Student: The target is a HEPN domain-containing protein from Synechococcus.

Its sequence, possibly a single domain, is: MRTLSTTSDKAKLLDKARHFFVQAEARAREGNLQQAAELIVHGLHCEHRAARLGPQVLQLIKSS

The starting nanobody is: EVQLLESGGGEVQPGGSLRLSCAASGFDVSDEWMSWYRQAPGKQREWVSTILDNGGTMYAESVKGRFTISRDNAKNTLYLQMSSLRAEDTAVYYCAKILDNDDDSGENSLSWGQGTLVTVKP

Structure prediction before any mutation:
């Protein structure tokens, strides 16, 4: 169980989402619209998980 | 441990209806994005529908208006109500949960059930 959100976890999820959206774009350009839609769902899921980690409060309290 | 058990498949005439069920354990379906996929013989598995944790729904264009995804949080069960069935809907249907895999980048993972066969007779 994760008790606190970290900037690293949020950034990982947002990067994963971006990767899914890049792949979805490629599939759409090839005409594979159902595959593109599936990849969009996965990317949106990653963004949803990132949002559940809360705001960037940890970034505000970091010493750097 | 995540477990998914599909049921409700069977044989049906074109234009018929079936309701698939997916009993889940090891997690709450209300906390997750849950999906249905299907795989016809000799074809790649394809996405069918997803229900979001907030209750929102998404559908593949090929099933939109004919299939309805839903859930019963008290029973921890996912459903797919299928109507106006066509021969091309014949497939093994799988319930899936998107895994929260944060160790690997670039690829999403799914937890799958064993599937339930839907046959729409010609």
């Amino acid at each position: 169980m994760r008790t606190l959100s970290t900037t690293s976890d949020k950034a990982k999820l947002l990067d994963k989402a971006r990767h899914f959206f890049v792949q979805a774009e490629a599939r759409a350009r090839e005409g594979n619209l159902q595959q593109a839609a599936e990849l969009i769902v996965h990317g949106l899921h990653c963004e949803h998980r990132a949002a559940r980690l809360g705001p960037q409060v940890l970034q505000l309290i970091k010493s750097s | 441990e995540v477990q998914l058990l599909e049921s409700g498949g069977g044989e049906v005439q074109p234009g018929g209806s079936l309701r698939l069920s997916c009993a889940a354990s090891g997690f709450d379906v209300s906390d997750e994005w849950m999906s249905w996929y299907r795989q016809a013989p000799g074809k790649q598995r394809e996405w069918v529908s997803t229900i979001l944790d907030n209750g929102g729904t998404m559908y593949a264009e090929s099933v939109k208006g004919r299939f309805t995804i839903s859930r019963d949080n008290a029973k921890n069960t996912l459903y797919l109500q299928m109507s106006s069935l066509r021969a091309e809907d014949t497939a093994v249907y799988y319930c899936a949960k998107i895994l929260d895999n944060d160790d690997d980048s670039g690829e999403n993972s799914l937890s799958w059930g064993q599937g339930t066969l839907v046959t729409v007779k010609p």

Tutor: All the structures and binding changes here are computational predictions, not laboratory observations.

Student: Numbering each chain sequentially, what does the nanobody swap D102N do?

Tutor: It leaves predicted binding about the same. In CDR3, Asp102 sits near the like charge of target Asp9, whereas neutral Asn102 makes a backbone hydrogen bond to target Lys16. In the framework, Glu46 gains packing against target Gln34, but Tyr37 loses its hydrogen bond to target His42. These effects may cancel. The starting design remains the template, the best so far.

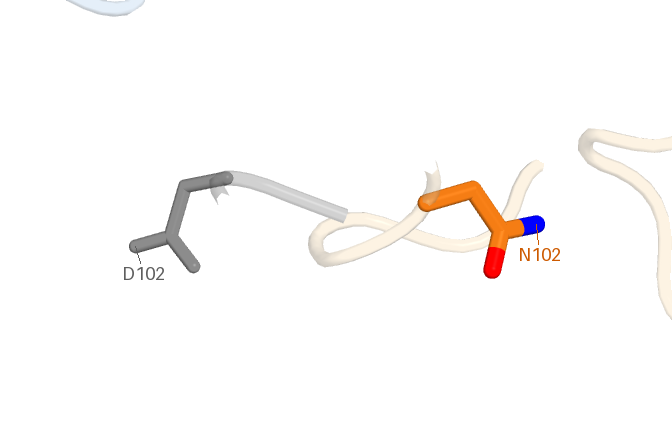
D102N, with the old binder overlaid on the new pose; close-ups show old side chains in gray, new ones in orange and target residues in blue, though none is near enough here. Throughout, dashed lines are the polar contacts of just the one model drawn; the text counts only contacts that most of the models share.

Student: What about W33N, in CDR1?

Tutor: This candidate is far less likely to bind, by the model. Trp33 spreads its rings across target Val41, Leu44, His45 and His48. No reliable pose emerges with Asn33, but a small polar side chain presumably cannot cover that patch.

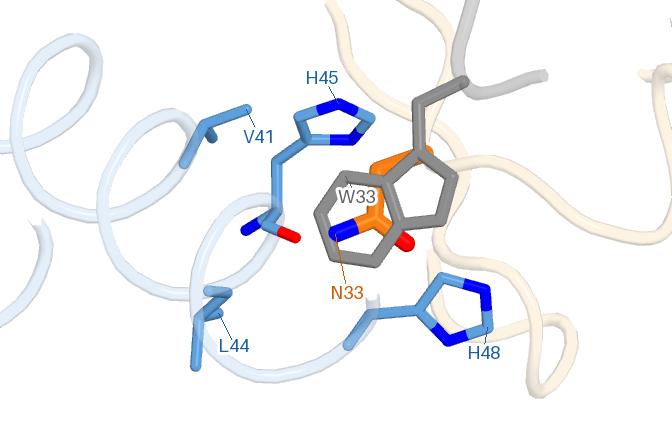
W33N beside target Val41, Leu44, His45 and His48.

Student: And D53E together with I98T?

Tutor: The pair is predicted to impair binding. Asp53 in CDR2 hydrogen-bonds to target His48, and Ile98 in CDR3 rests against target His45. Glutamate lengthens the first side chain, while threonine makes the second smaller and more polar. Their new contacts are uncertain, and neither swap can be blamed alone.

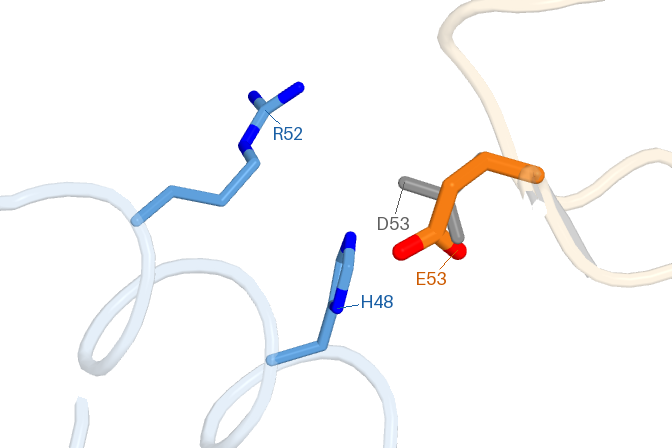
D53E overlaid on the template's pose, with target His48 and Arg52.

Student: How does N101M fare?

Tutor: It comes out level in the prediction. Asn101 in CDR3 has a backbone hydrogen bond to target Lys16, and Met101 leans on target Leu13 instead. Trading a polar contact for a hydrophobic one seems roughly even, so the template stays.

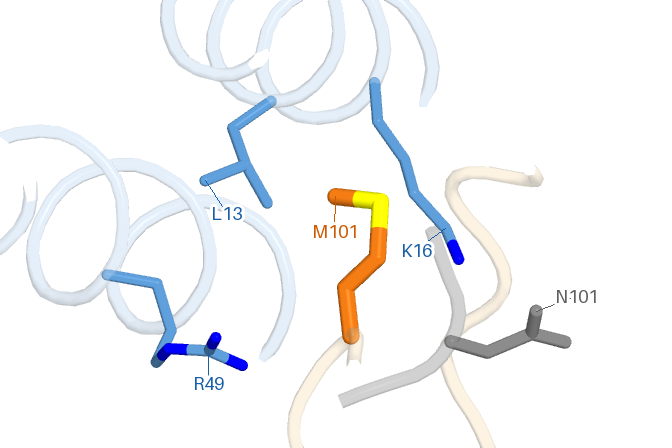
N101M with target Leu13, Lys16 and Arg49.

Student: What if D53I is combined with E107R?

Tutor: That is expected to hurt. Isoleucine's side chain cannot reproduce the hydrogen bond from Asp53 to target His48. Glu107 in CDR3 has no steady target contact, though arginine reverses its charge. The model cannot place this candidate confidently, and either swap could be responsible.

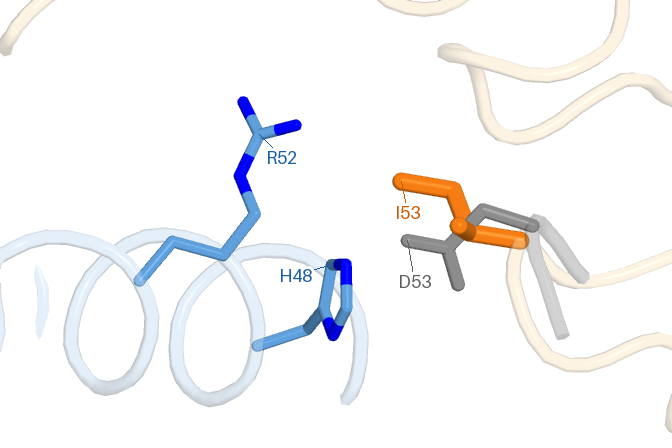
D53I overlaid on the template's pose, near target His48 and Arg52.

Student: And I98R with G106S, both in CDR3?

Tutor: This candidate comes out behind in the prediction. A long, charged side chain replaces the isoleucine lying against target His45, while serine replaces a flexible glycine with no stable partner. Charge may suit position 98 poorly, but with two swaps and no dependable pose, that is only an inference.

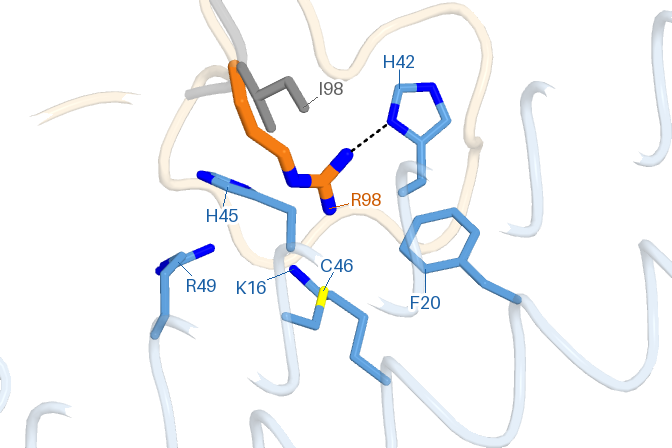
I98R among target Lys16, Phe20, His42, His45, Cys46 and Arg49.

Student: What does I98N do by itself?

Tutor: It is predicted to impair binding severely. Asparagine is close to isoleucine in size but polar. Although its placement is unresolved, this single swap suggests that the contact with target His45 needs a nonpolar surface.

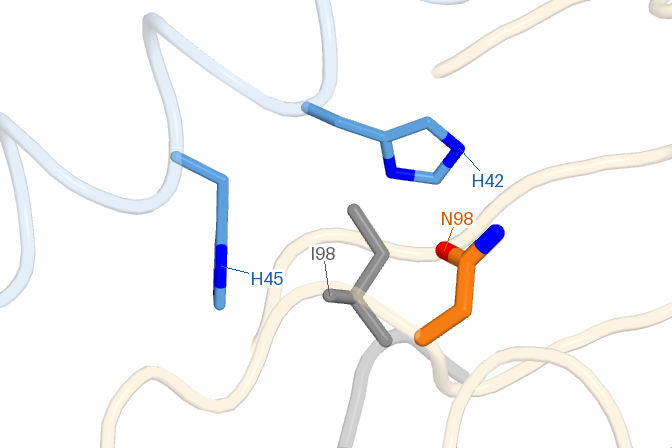
I98N overlaid on the template's pose, with target His42 and His45.

Student: How about I98F plus N101E?

Tutor: This candidate is more likely to bind, by the model, and becomes the template. Where Ile98 reaches only target His45, Phe98 meets target Val41, His42 and His45, as suits a broad aromatic ring. Glu101 gives up the backbone bond to target Lys16 and just grazes target Arg49.

Elsewhere, target Lys16 gains a salt bridge with binder Asp102 and a backbone hydrogen bond with binder Gly106, and binder Asn108 bonds to the backbone of target His42. Binder Asp53 loses its bond to target His48, and binder Asp100 loses its packing and salt bridge with target Arg49. Both swaps carry forward, though this comparison cannot divide the credit.

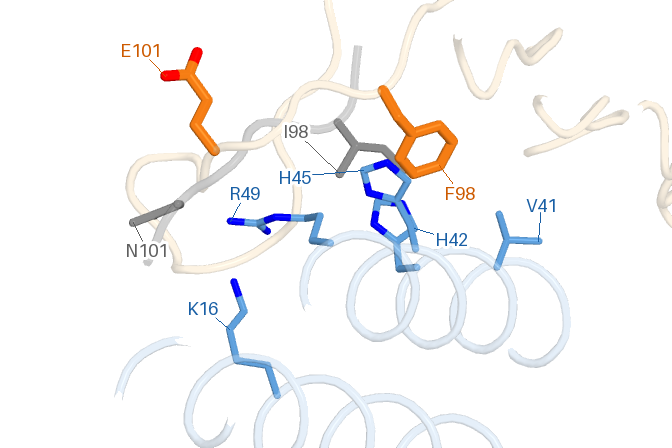
I98F and N101E with target Lys16, Val41, His42, His45 and Arg49.

Student: On that template, what do E101W and L110S do?

Tutor: They are expected to hurt badly. Both CDR3 residues make only light contact beforehand, Glu101 with target Arg49 and Leu110 with target His42. One swap adds bulk and the other removes hydrophobic surface, but there is no trustworthy new pose, and those faint contacts don't explain so large a drop.

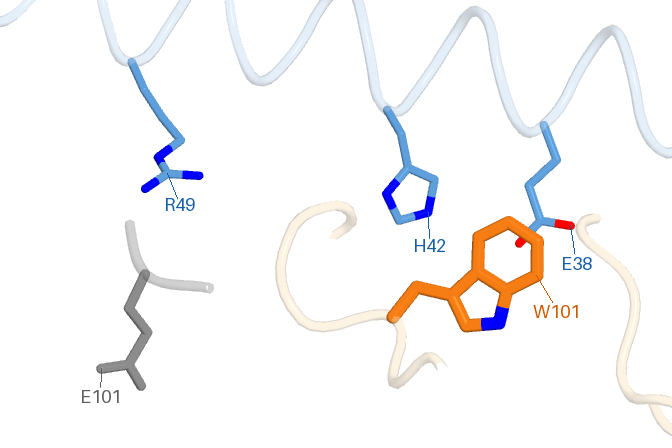
E101W overlaid on the template's pose, with target Glu38, His42 and Arg49.

Student: What happens with W33S?

Tutor: It falls behind in the prediction. Trp33 covers target Leu44, His45 and His48 in this template, while Ser33 holds no lasting contact. Binder Leu52 and Met58 pick up target Leu44 and Ile40 respectively, and binder Asp53 regains its bond to target His48, apparently without making up for the missing rings.

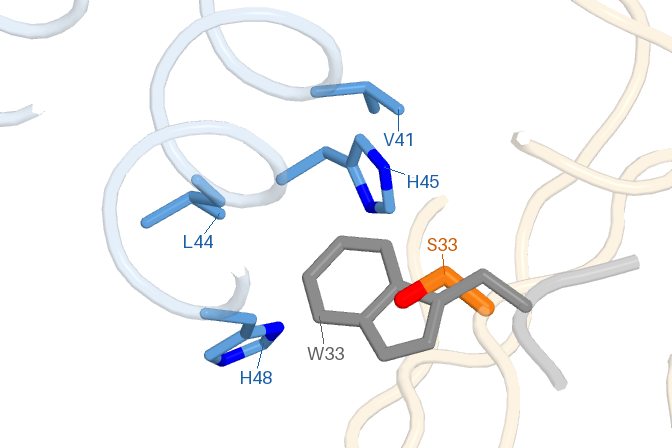
W33S with target Val41, Leu44, His45 and His48.

Student: And E107V?

Tutor: Predicted binding hardly moves. Glu107 now lies against target Phe20, whereas the shorter Val107 only brushes target Phe20 and His42. Binder Asp100 recovers its salt bridge to target Arg49, and binder Leu110 settles against target His42. However, binder Asp102 and Gly106 lose their links to target Lys16, and binder Asn108 its bond to the target His42 backbone. The exchange looks balanced, and the swap is not kept.

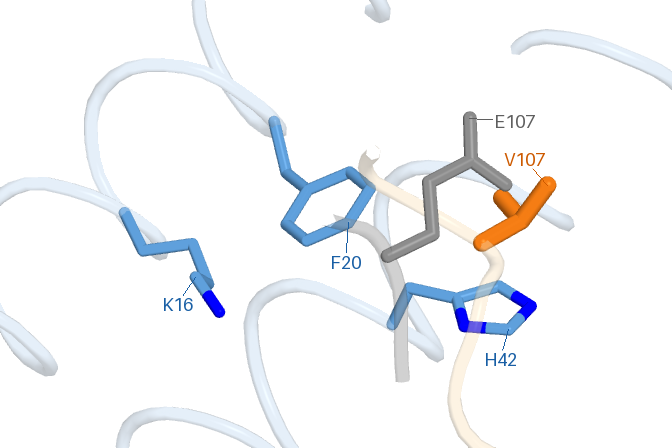
E107V near target Lys16, Phe20 and His42.

Student: What about T50L with D102N?

Tutor: By the model, that candidate is much less likely to bind. Thr50 in CDR2 sits against target Val41, and Asp102 now forms salt bridges with target Lys16 and Arg49. Leucine might crowd the first site, and asparagine removes the charge at the second. D102N makes little difference in the starting design, but those bridges are absent there. With the pose uncertain, either swap could matter.

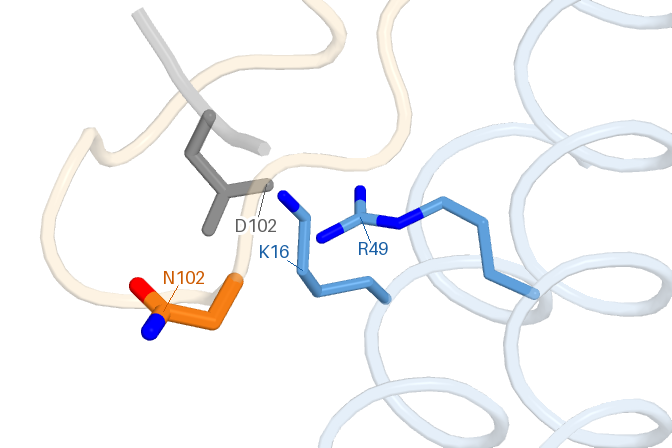
D102N overlaid on the template's pose, with target Lys16 and Arg49.

Student: How does W33N do on this template?

Tutor: It comes out far behind in the prediction again. The rings covering target Leu44, His45 and His48 are gone, and no convincing pose results. Having Phe98 nearby does not appear to make Trp33 dispensable.

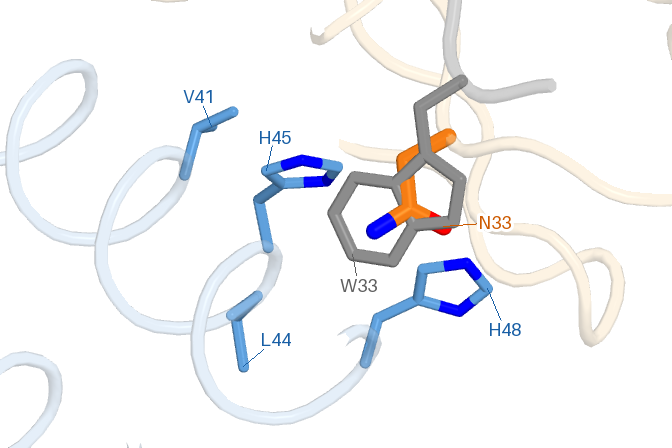
W33N shown with target Val41, Leu44, His45 and His48.

Student: What does G106P do?

Tutor: It is predicted to improve binding, and joins the template. Gly106 offers a backbone hydrogen bond to target Lys16, whereas Pro106 nestles against target Phe20, Leu39 and His42. Proline's nonpolar ring plausibly suits this largely hydrophobic patch, and it may also stiffen CDR3.

Binder Glu101 gains a backbone bond to target Arg49, and binder Leu110 packs against target His42. In return, binder Asp102 loses its salt bridge to target Lys16, and binder Asn108 its bonds to target Arg49 and the target His42 backbone.

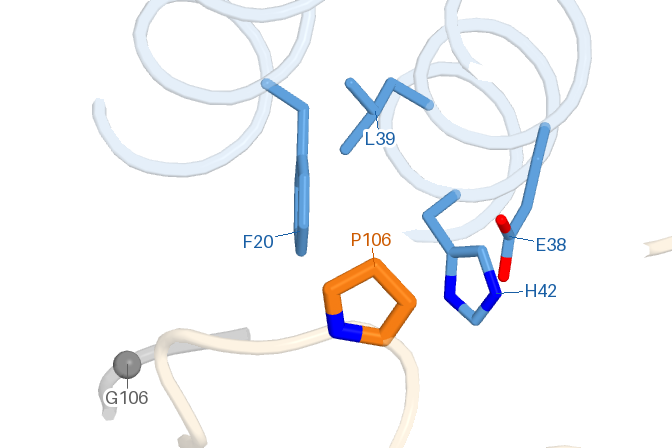
G106P with target Phe20, Glu38, Leu39 and His42, the old binder overlaid on the new pose.

Student: And E101N, which restores the starting residue?

Tutor: It is expected to help, so this candidate becomes the template. Glu101 has a backbone hydrogen bond to target Arg49, while Asn101 has them to both target Lys16 and Arg49. An acid might seem the natural partner for those basic residues, but these bonds involve the backbone, so loop shape may matter more than charge.

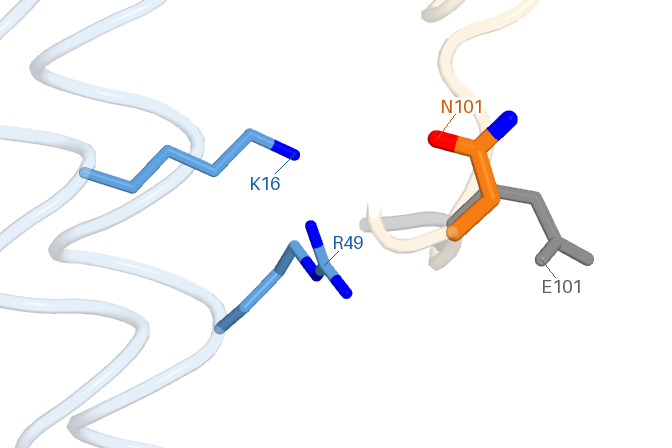
E101N with target Lys16 and Arg49.

Student: What about restoring isoleucine with F98I?

Tutor: That is predicted to impair binding sharply. Ile98 keeps the contact with target His45 but loses those Phe98 makes with target Val41 and His42. This isolates position 98 and supports phenylalanine as the useful half of the earlier pair, probably because its ring spans more of the helix.

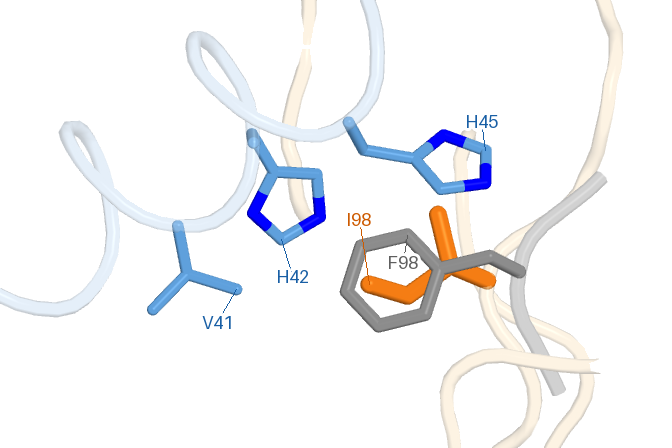
F98I beside target Val41, His42 and His45.

Student: How does W33L fare?

Tutor: It lands far behind in the prediction. Leu33 still touches target Leu44, His45 and His48, but misses target Val41, and binder Tyr37 loses its contacts with target Glu38 and His42. New backbone bonds from binder Asp31 to target His48 and binder Trp47 to target Glu38 don't seem to compensate, nor does binder Leu52 meeting target Leu44. Hydrophobicity alone appears insufficient here.

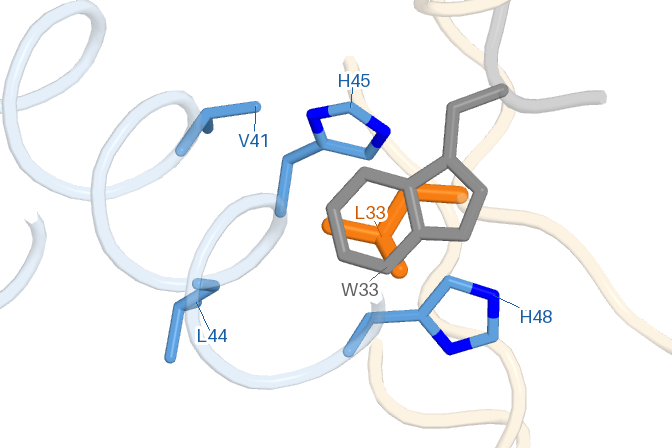
W33L with target Val41, Leu44, His45 and His48.

Student: And D100E, in CDR3?

Tutor: It is expected to make little difference, so the template keeps Asp100. The longer Glu100 still lies against target Arg49 but shifts its salt bridge from there to target Arg52, while binder Pro106 adds contact with target Glu38. One ion pair seems about as good as the other.

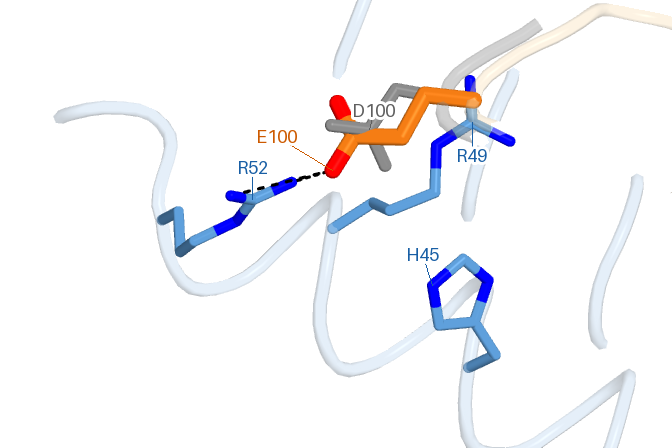
D100E with target His45, Arg49 and Arg52.

Student: Which design is best overall?

Tutor: The one carrying I98F and G106P, with position 101 back at asparagine. It comes out far ahead of the start in the prediction, with moderate confidence in its modelled interface.

Its sequence is: EVQLLESGGGEVQPGGSLRLSCAASGFDVSDEWMSWYRQAPGKQREWVSTILDNGGTMYAESVKGRFTISRDNAKNTLYLQMSSLRAEDTAVYYCAKFLDNDDDSPENSLSWGQGTLVTVKP

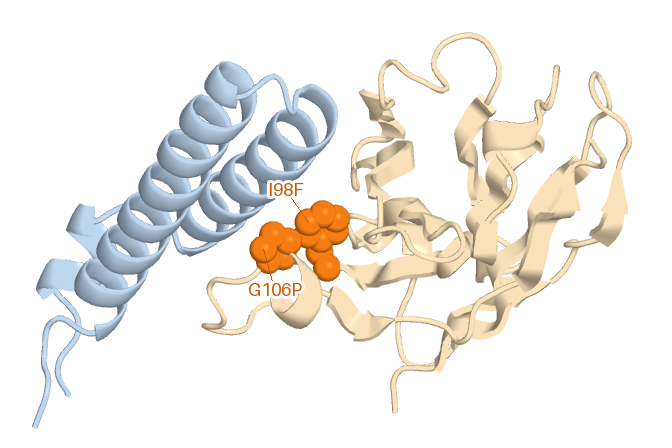
The whole final complex, with the target pale blue, the binder pale orange and the changed side chains, Phe98 and Pro106, as orange spheres.

Student: So what does this target want from a binder?

Tutor: The predictions favor broad aromatic side chains against the target helix from Val41 to His48, namely tryptophan at binder position 33 and phenylalanine at 98. They also favor proline at 106, against target Phe20 and His42. Beside target Lys16 and Arg49, they prefer asparagine to glutamate at binder position 101 and accept either acid at 100.

Framework residues including Tyr37, Gln44, Glu46 and Trp47 hold the target stretch from Gln34 to His42 in the model, though no swap tests them. The clearest things to avoid are smaller side chains at binder position 33, even hydrophobic leucine, and smaller or polar ones at 98. Swaps at 50, 53 and 110 fall behind only in pairs, so the predictions suggest caution there without settling what each position needs.